The target was a winged helix-turn-helix transcriptional regulator from an unclassified Leisingera, possibly a single domain of the protein.

Target sequence: MTDHSPEICRSECLLNGALEFFGDCWSLLIVRDLLQGPKQFSQILRMEEGISTGTLTNRLSRLVSLGVLARQVCENDRRAVSYELTDKGRALEPVLLEMALWMAEHTDTEFPPEDLEMLHGRAREICQTRMNRDG

Starting nanobody (VHH), numbered sequentially like the target: QVQLQESGGGLVQPGGSLRLSCAASGSISSINAMGWYRQTPGNQRELVATITSSGRTYYADSLKGRFTISRENAENTVYLQMNSLKPEDTAIYYCKYSDLIAALYGEAYWGQGTQVTVSS

Here is the predicted structure of the unmutated complex.
């Protein structure tokens, strides 16, 4: 099942392991953007937070090597490359949801109430699905 | 991508009624929210009424009881019934569509806007 190699983690703490994968300012934002579907480098580069080309190149390469993203040639633009989430990458959605919900609950960040309800609803749905499978 | 087709609106006397509609098409998520925000010149857009795909509704406090939002999920279409209209309701009404991903950004898809004018 899950294999916990000593050489992957500085400790046996799973949170530490996750931070070694995603503990930078950009990796989870790239995941966020690709939840919308496949995107080309230039589309990801336009994120509002302002990632540099060098950083984006580095993070995309690393996320592909970790199996979080897959790199593909676009059918409509033969020289264009797109990136998309793998199933492993898509499994990060609950992490992003809970981070956003924490921000909405514990800070002064204003958030549209219908959008907040959608985030809560999705979090409940994911929790229920896990309980049914693990059941 | 998502496209929004807005209809309704126009000129009406105080105390009158209007019904707005907005239909979403394209890459529509099963979990979404739709509705209206409105804007007057020099001001930010403000909530009017929104409804999630699960049926939860949200209204601006000042509009309670006068406006009713409803939704036809099979066609991804929302309707805003606006009753007892007042001159201060004069604004451009923008249809909003958001899904889980857009909500994570704090972003949305917006229609081109529908003018509502209430004049005595």
């Amino acid at each position: 099942m899950t294999d916990h190699s000593p050489e992957i983690c500085r400790s046996e703490c799973l949170l530490n392991g996750a931070l070694e994968f995603f503990g930078d300012c950009w990796s989870l934002l790239i995941v966020r953007d690709l939840l919308q579907g496949p995107k080309q480098f230039s589309q990801i580069l336009r994120m509002e937070e302002g990632i540099s080309t060098g950083t984006l190149t580095n993070r995309l390469s690393r996320l592909v090597s970790l199996g979080v993203l897959a790199r593909q040639v676009c059918e409509n633009d033969r020289r264009a490359v797109s990136y998309e989430l793998t199933d492993k990458g898509r499994a990060l959605e609950p992490v992003l949801l809970e981070m956003a919900l924490w921000m909405a609950e514990h800070t002064d960040t204003e958030f549209p109430p219908e959008d907040l309800e959608m985030l809560h609803g999705r979090a409940r749905e994911i929790c229920q699905t896990r309980m049914n499978r693990d059941g | 991508q998502v496209q929004l087709q807005e209809s309704g609106g126009g000129l009406v006397q105080p105390g009158g009624s209007l019904r707005l509609s907005c239909a979403a098409s394209g890459s529509i998520s099963s979990i979404n929210a739709m509705g209206w925000y409105r804007q007057t010149p020099g001001n930010q857009r403000e909530l009017v009424a929104t409804i999630t795909s699960s049926g939860r509704t949200y209204y601006a406090d000042s509009l309670k009881g006068r406006f009713t939002i409803s939704r036809e999920n099979a066609e991804n279409t929302v309707y805003l019934q606006m009753n007892s209209l007042k001159p201060e309701d004069t604004a451009i009404y923008y249809c909003k569509y958001s899904d889980l991903i857009a909500a994570l950004y704090g972003e949305a898809y917006w229609g081109q806007g529908t003018q509502v004018t209430v004049s005595s």

All structures and binding changes below were computational predictions, not measurements.

## Mutant 1

The p.Tyr58Arg mutant was predicted to bind less avidly than the starting design, which remained the reference. In CDR2, Tyr58 had packed against target Pro113, Glu114 and Glu117. Arginine offered a complementary charge, but the mutant could not be placed reliably on the target, suggesting that the flat aromatic ring was the more useful feature.

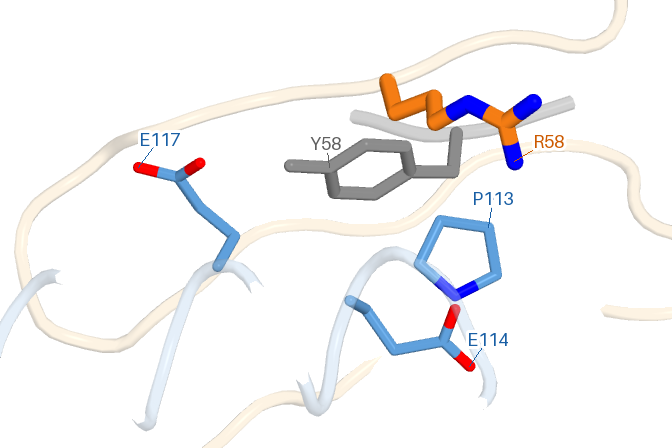
Binder p.Tyr58Arg with target Pro113, Glu114 and Glu117, showing the old side chain in gray, the new in orange and target residues in blue. Dashes in these pictures mark polar contacts in a single prediction; the text counts only contacts that most of the models share.

## Mutant 2

Once p.Ala33Ile was introduced, the nanobody became a much weaker binder in the prediction, and the substitution was dropped. Ala33 in CDR1 had rested against target Glu114 and Met118. No dependable complex emerged with isoleucine, whose branched side chain probably needed more room than this spot allowed.

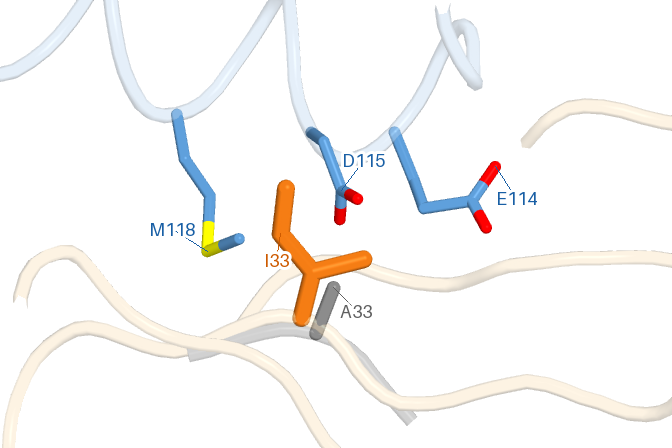
Binder p.Ala33Ile, overlaid on the earlier design's pose, with target Glu114, Asp115 and Met118.

## Mutant 3

The binder bearing p.Ser98Tyr + p.Tyr105Trp fell far short of the reference in predicted binding and was not retained. Within CDR3, Ser98 had hydrogen-bonded to target Asp115, while Tyr105 had lain against Arg32, Asp33 and Gln36 and hydrogen-bonded to Asp33. Both substitutions added bulk, and the binding mode became uncertain. This mutant alone could not show which was responsible.

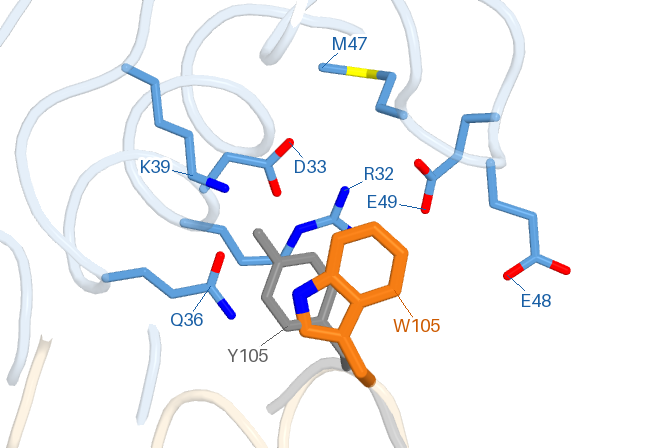
Binder p.Tyr105Trp with nearby target residues, including Arg32, Asp33 and Gln36.

## Mutant 4

Predicted affinity for p.Thr50Glu was severely compromised, so the reference stood. Thr50 in CDR2 had packed against target Glu114 and hydrogen-bonded to it. The mutant had no well-defined placement, plausibly because a hydroxyl donor had been replaced by a longer side chain that would repel the target's carboxylate.

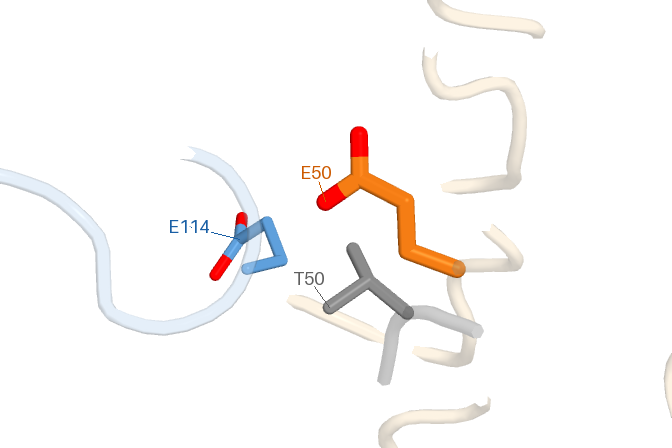
Binder p.Thr50Glu with target Glu114.

## Mutant 5

With p.Ser98Tyr alone, the binder was expected to underperform the reference by a wide margin, and it was set aside. The hydrogen bond from Ser98 to target Asp115 gave way to an unresolved complex. Tyrosine also carries a hydroxyl, but on a large ring that probably did not fit. This substitution was enough to account for the loss in mutant 3, leaving the effect of Trp105 unknown.

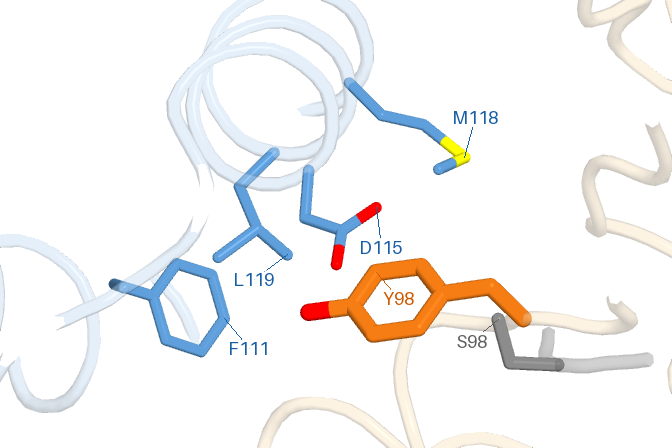
Binder p.Ser98Tyr with target Phe111, Asp115, Met118 and Leu119.

## Mutant 6

The p.Ile101Lys mutant was predicted to bind about as well as the reference and did not replace it. Ile101 in CDR3 had packed against target Leu35 and Gln36. Lysine kept the Gln36 contact and added a hydrogen bond to it, but left Leu35 and brought its positive charge near target Lys39. These gains and costs appeared to cancel.

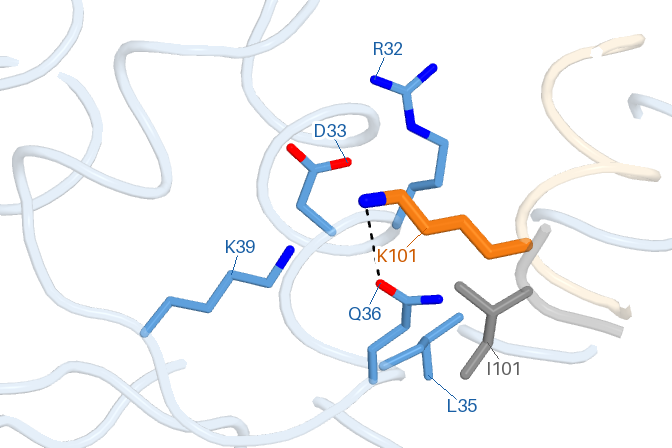
Binder p.Ile101Lys with nearby target residues, including Leu35, Gln36 and Lys39.

## Mutant 7

Introducing p.Ala103Arg made the nanobody a far weaker binder in the model, and alanine was kept. This CDR3 residue had sat against target Asp115 and Leu119. Although arginine could in principle pair with the aspartate, no credible arrangement was found. The space was probably too confined for a long, charged side chain.

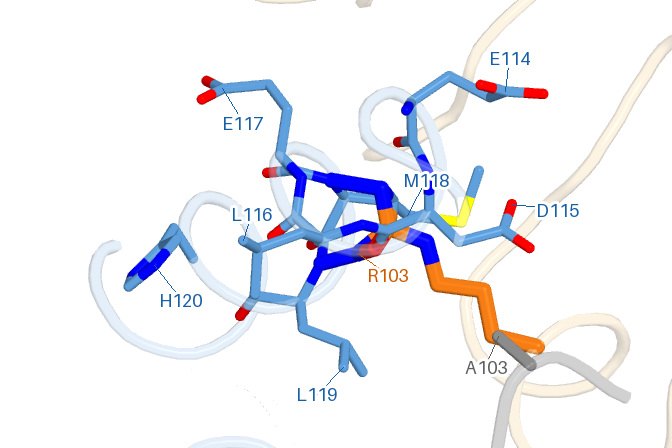
Binder p.Ala103Arg with the target stretch from Glu114 to His120.

## Mutant 8

The binder bearing p.Thr52Ser + p.Arg56Lys performed like the reference in the prediction, and neither CDR2 substitution was adopted. Lys56 reproduced the packing and salt bridge that Arg56 had made with target Glu117. Ser52, a methyl group shorter than threonine, lost the contact with Glu114 and found no lasting replacement. Neither that contact nor the guanidinium group seemed essential.

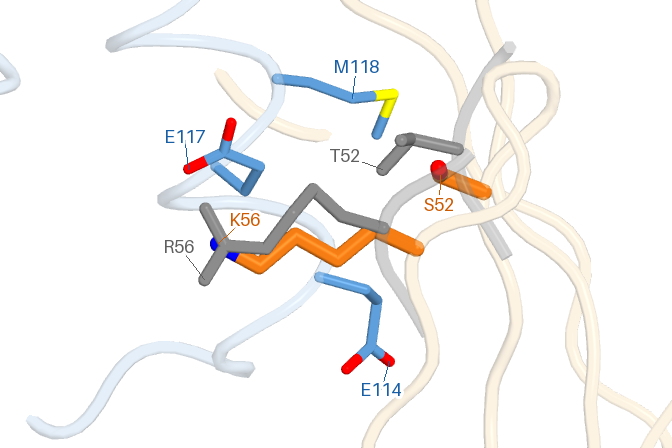
Binder p.Thr52Ser + p.Arg56Lys with target Glu114, Glu117 and Met118.

## Mutant 9

Computed affinity for p.Lys96Tyr was sharply reduced, leaving the reference unchanged. Lys96 in CDR3 had formed salt bridges with target Glu114 and Asp115. With tyrosine, the binder's position became unreliable, most likely because a neutral, rigid ring could not offset these adjacent negative charges.

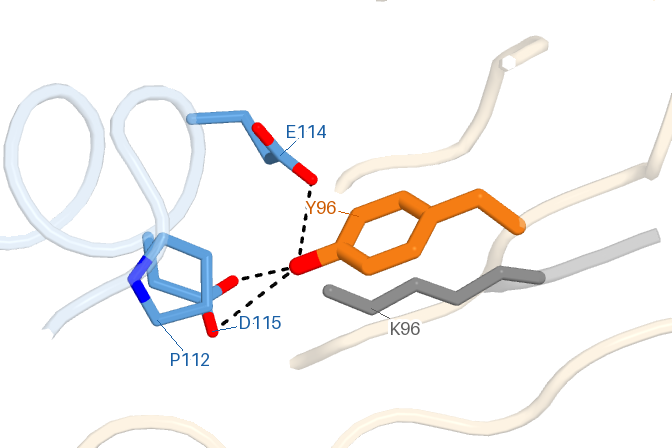
Binder p.Lys96Tyr with target Pro112, Glu114 and Asp115.

## Mutant 10

With p.Asn32Tyr + p.Tyr58Arg included, the binder was expected to trail far behind the reference, and both were discarded. Binder Asn32 in CDR1 had only grazed target Met118, whereas Tyr58 had covered Pro113, Glu114 and Glu117. The complex again could not be modelled with confidence. The drop exceeded that of p.Tyr58Arg alone, suggesting an added cost from Tyr32, which was not tested separately.

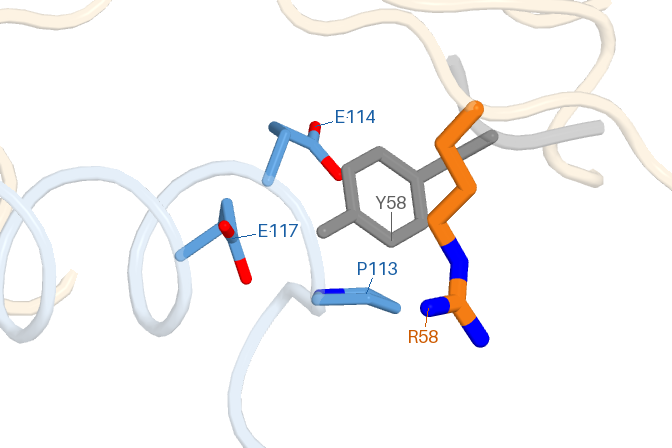
Binder p.Tyr58Arg with target Pro113, Glu114 and Glu117.

## Mutant 11

The p.Arg56Asn mutant was predicted to bind more avidly than the reference and took its place. Asparagine still packed against target Glu117 but exchanged the salt bridge for a hydrogen bond. Elsewhere, binder Leu104 lost its packing on target Leu119. These contacts did not readily explain the gain. Since lysine had brought no benefit in mutant 8, a short, neutral amide may have suited the site better than a long, flexible cation.

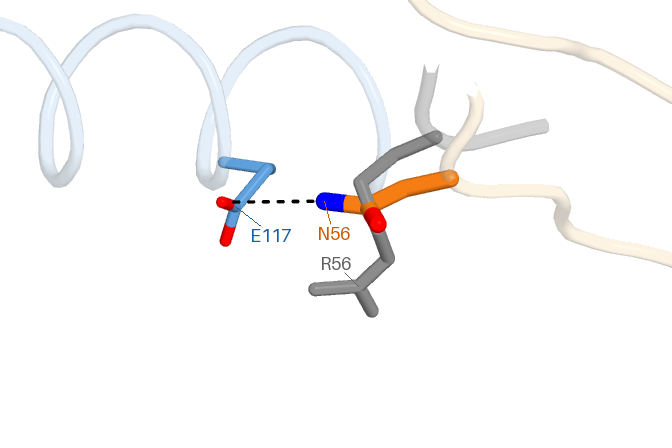
Binder p.Arg56Asn with target Glu117.

## Mutant 12

Once p.Ser98Asn + p.Leu100Val was added, the nanobody became a tighter predicted binder and served as the new reference. Asn98 preserved the hydrogen bond to target Asp115 and also packed against Met118. Val100, likewise in CDR3, retained leucine's contacts with Met118 and Arg122 but no longer reached Leu119.

Elsewhere, binder Ile31 gained contact with Arg122, Ala103 loosened from Asp115 and Leu119, and Tyr105 lost its hydrogen bond to Asp33. A closer fit around Met118 and Arg122 may have outweighed these losses, although neither substitution could be credited individually. Position 98 evidently accommodated a modest amide where it had not accommodated tyrosine.

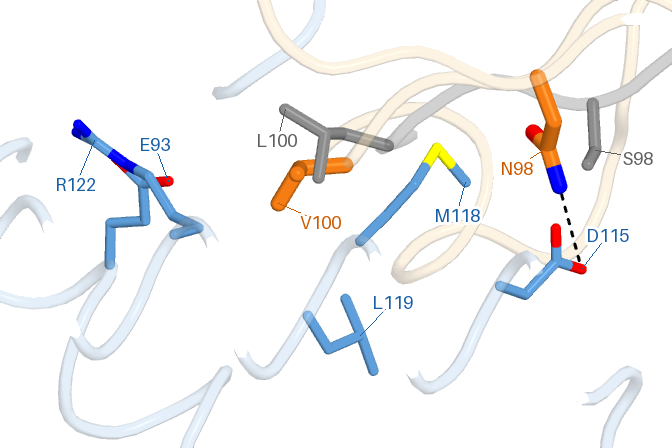
Binder p.Ser98Asn + p.Leu100Val with nearby target residues, including Asp115, Met118, Leu119 and Arg122.

## Mutant 13

The binder bearing p.Ala103Asn + p.Leu104Tyr greatly underperformed the reference in predicted binding and was not carried forward. Both CDR3 residues had made only glancing contacts, Ala103 with target Phe111, Met118 and Leu119, and Leu104 with Arg32, Leu35, Leu96, Leu97 and Ala100. Asn103 now packed against Asp115, and Tyr104 against Arg32 and Leu119, but binder Lys96 lost its salt bridge to Glu114. The larger, more polar pair may have shifted the loop on this mostly hydrophobic surface, at the expense of a more valuable interaction.

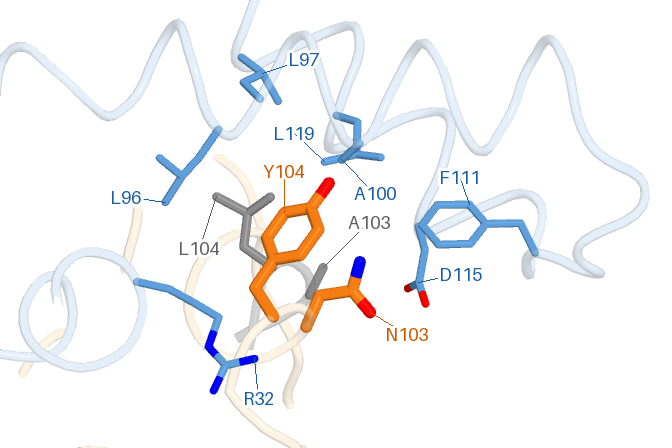
Binder p.Ala103Asn + p.Leu104Tyr with nearby target residues, including Arg32, Leu97, Asp115 and Leu119.

## Mutant 14

Predicted affinity for p.Tyr105Lys was improved, and this mutant became the reference. Tyr105 had been packing against target Arg32, Asp33 and Gln36 without a hydrogen bond. Lysine kept the Arg32 contact, formed a salt bridge with Asp33 and hydrogen-bonded to Gln36. Binder Ala103 also regained Asp115, and Leu104 settled against target Leu97. The charge pairing probably secured this end of CDR3.

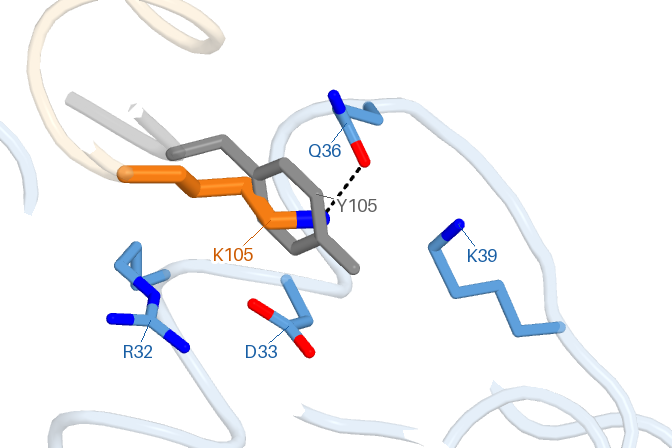
Binder p.Tyr105Lys with target Arg32, Asp33, Gln36 and Lys39.

## Mutant 15

With p.Lys105Asp, the binder was expected to underperform the reference, so lysine was retained. Aspartate still packed against target Arg32 and hydrogen-bonded to Gln36, and it formed a salt bridge with Arg32 in place of the one with Asp33. However, its negative charge lay close to Asp33, and binder Leu104 lost contact with Leu97. Although the patch offered both charges, it appeared to favor a long, positive side chain.

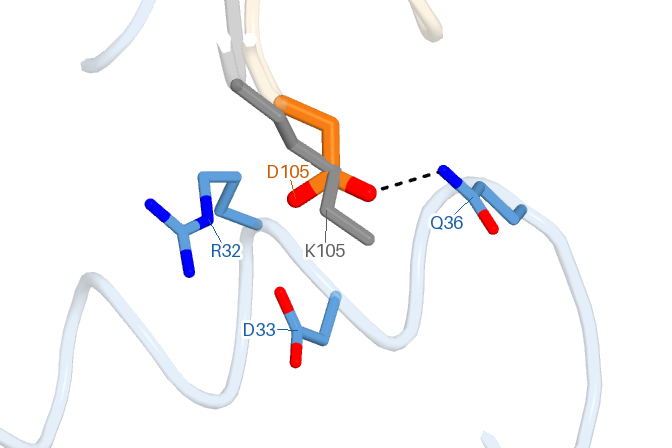
Binder p.Lys105Asp with target Arg32, Asp33 and Gln36.

## Final design and target preferences

The best design was mutant 14, carrying p.Arg56Asn + p.Ser98Asn + p.Leu100Val + p.Tyr105Lys. It was predicted to bind far better than the starting nanobody, with a confidently modelled interface.

Final sequence: QVQLQESGGGLVQPGGSLRLSCAASGSISSINAMGWYRQTPGNQRELVATITSSGNTYYADSLKGRFTISRENAENTVYLQMNSLKPEDTAIYYCKYNDVIAALKGEAYWGQGTQVTVSS

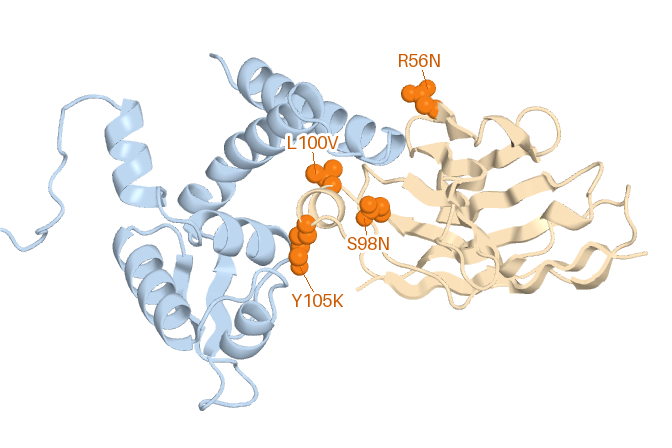
The final complex, with the target in pale blue, the binder in pale orange and side chains that differ from the start as orange spheres.

The predictions favored a binder that met target Glu114 and Asp115 with a positive charge, Lys96, and with hydrogen-bond donors: framework Tyr37 and Thr50 for Glu114, and Asn98 for Asp115. Target Glu117 was well served by neutral partners, with Asn56, Thr52 and the aromatic Tyr58 all hydrogen-bonding to it in the final model. Around Met118 and Arg122, compact nonpolar residues at binder positions 31, 33 and 100 supplied the packing. On the neighboring surface, Leu104 covered target Leu97 and Leu119, Ile101 met Leu35 and Gln36, and lysine was preferred at position 105 opposite Asp33.

The predictions disfavored acidic residues at binder positions 50 and 105, replacement of Lys96 with tyrosine or Tyr58 with arginine, and bulky side chains at positions 33, 98 and 103. Complementary charge was favored only where the side chain also appeared to fit.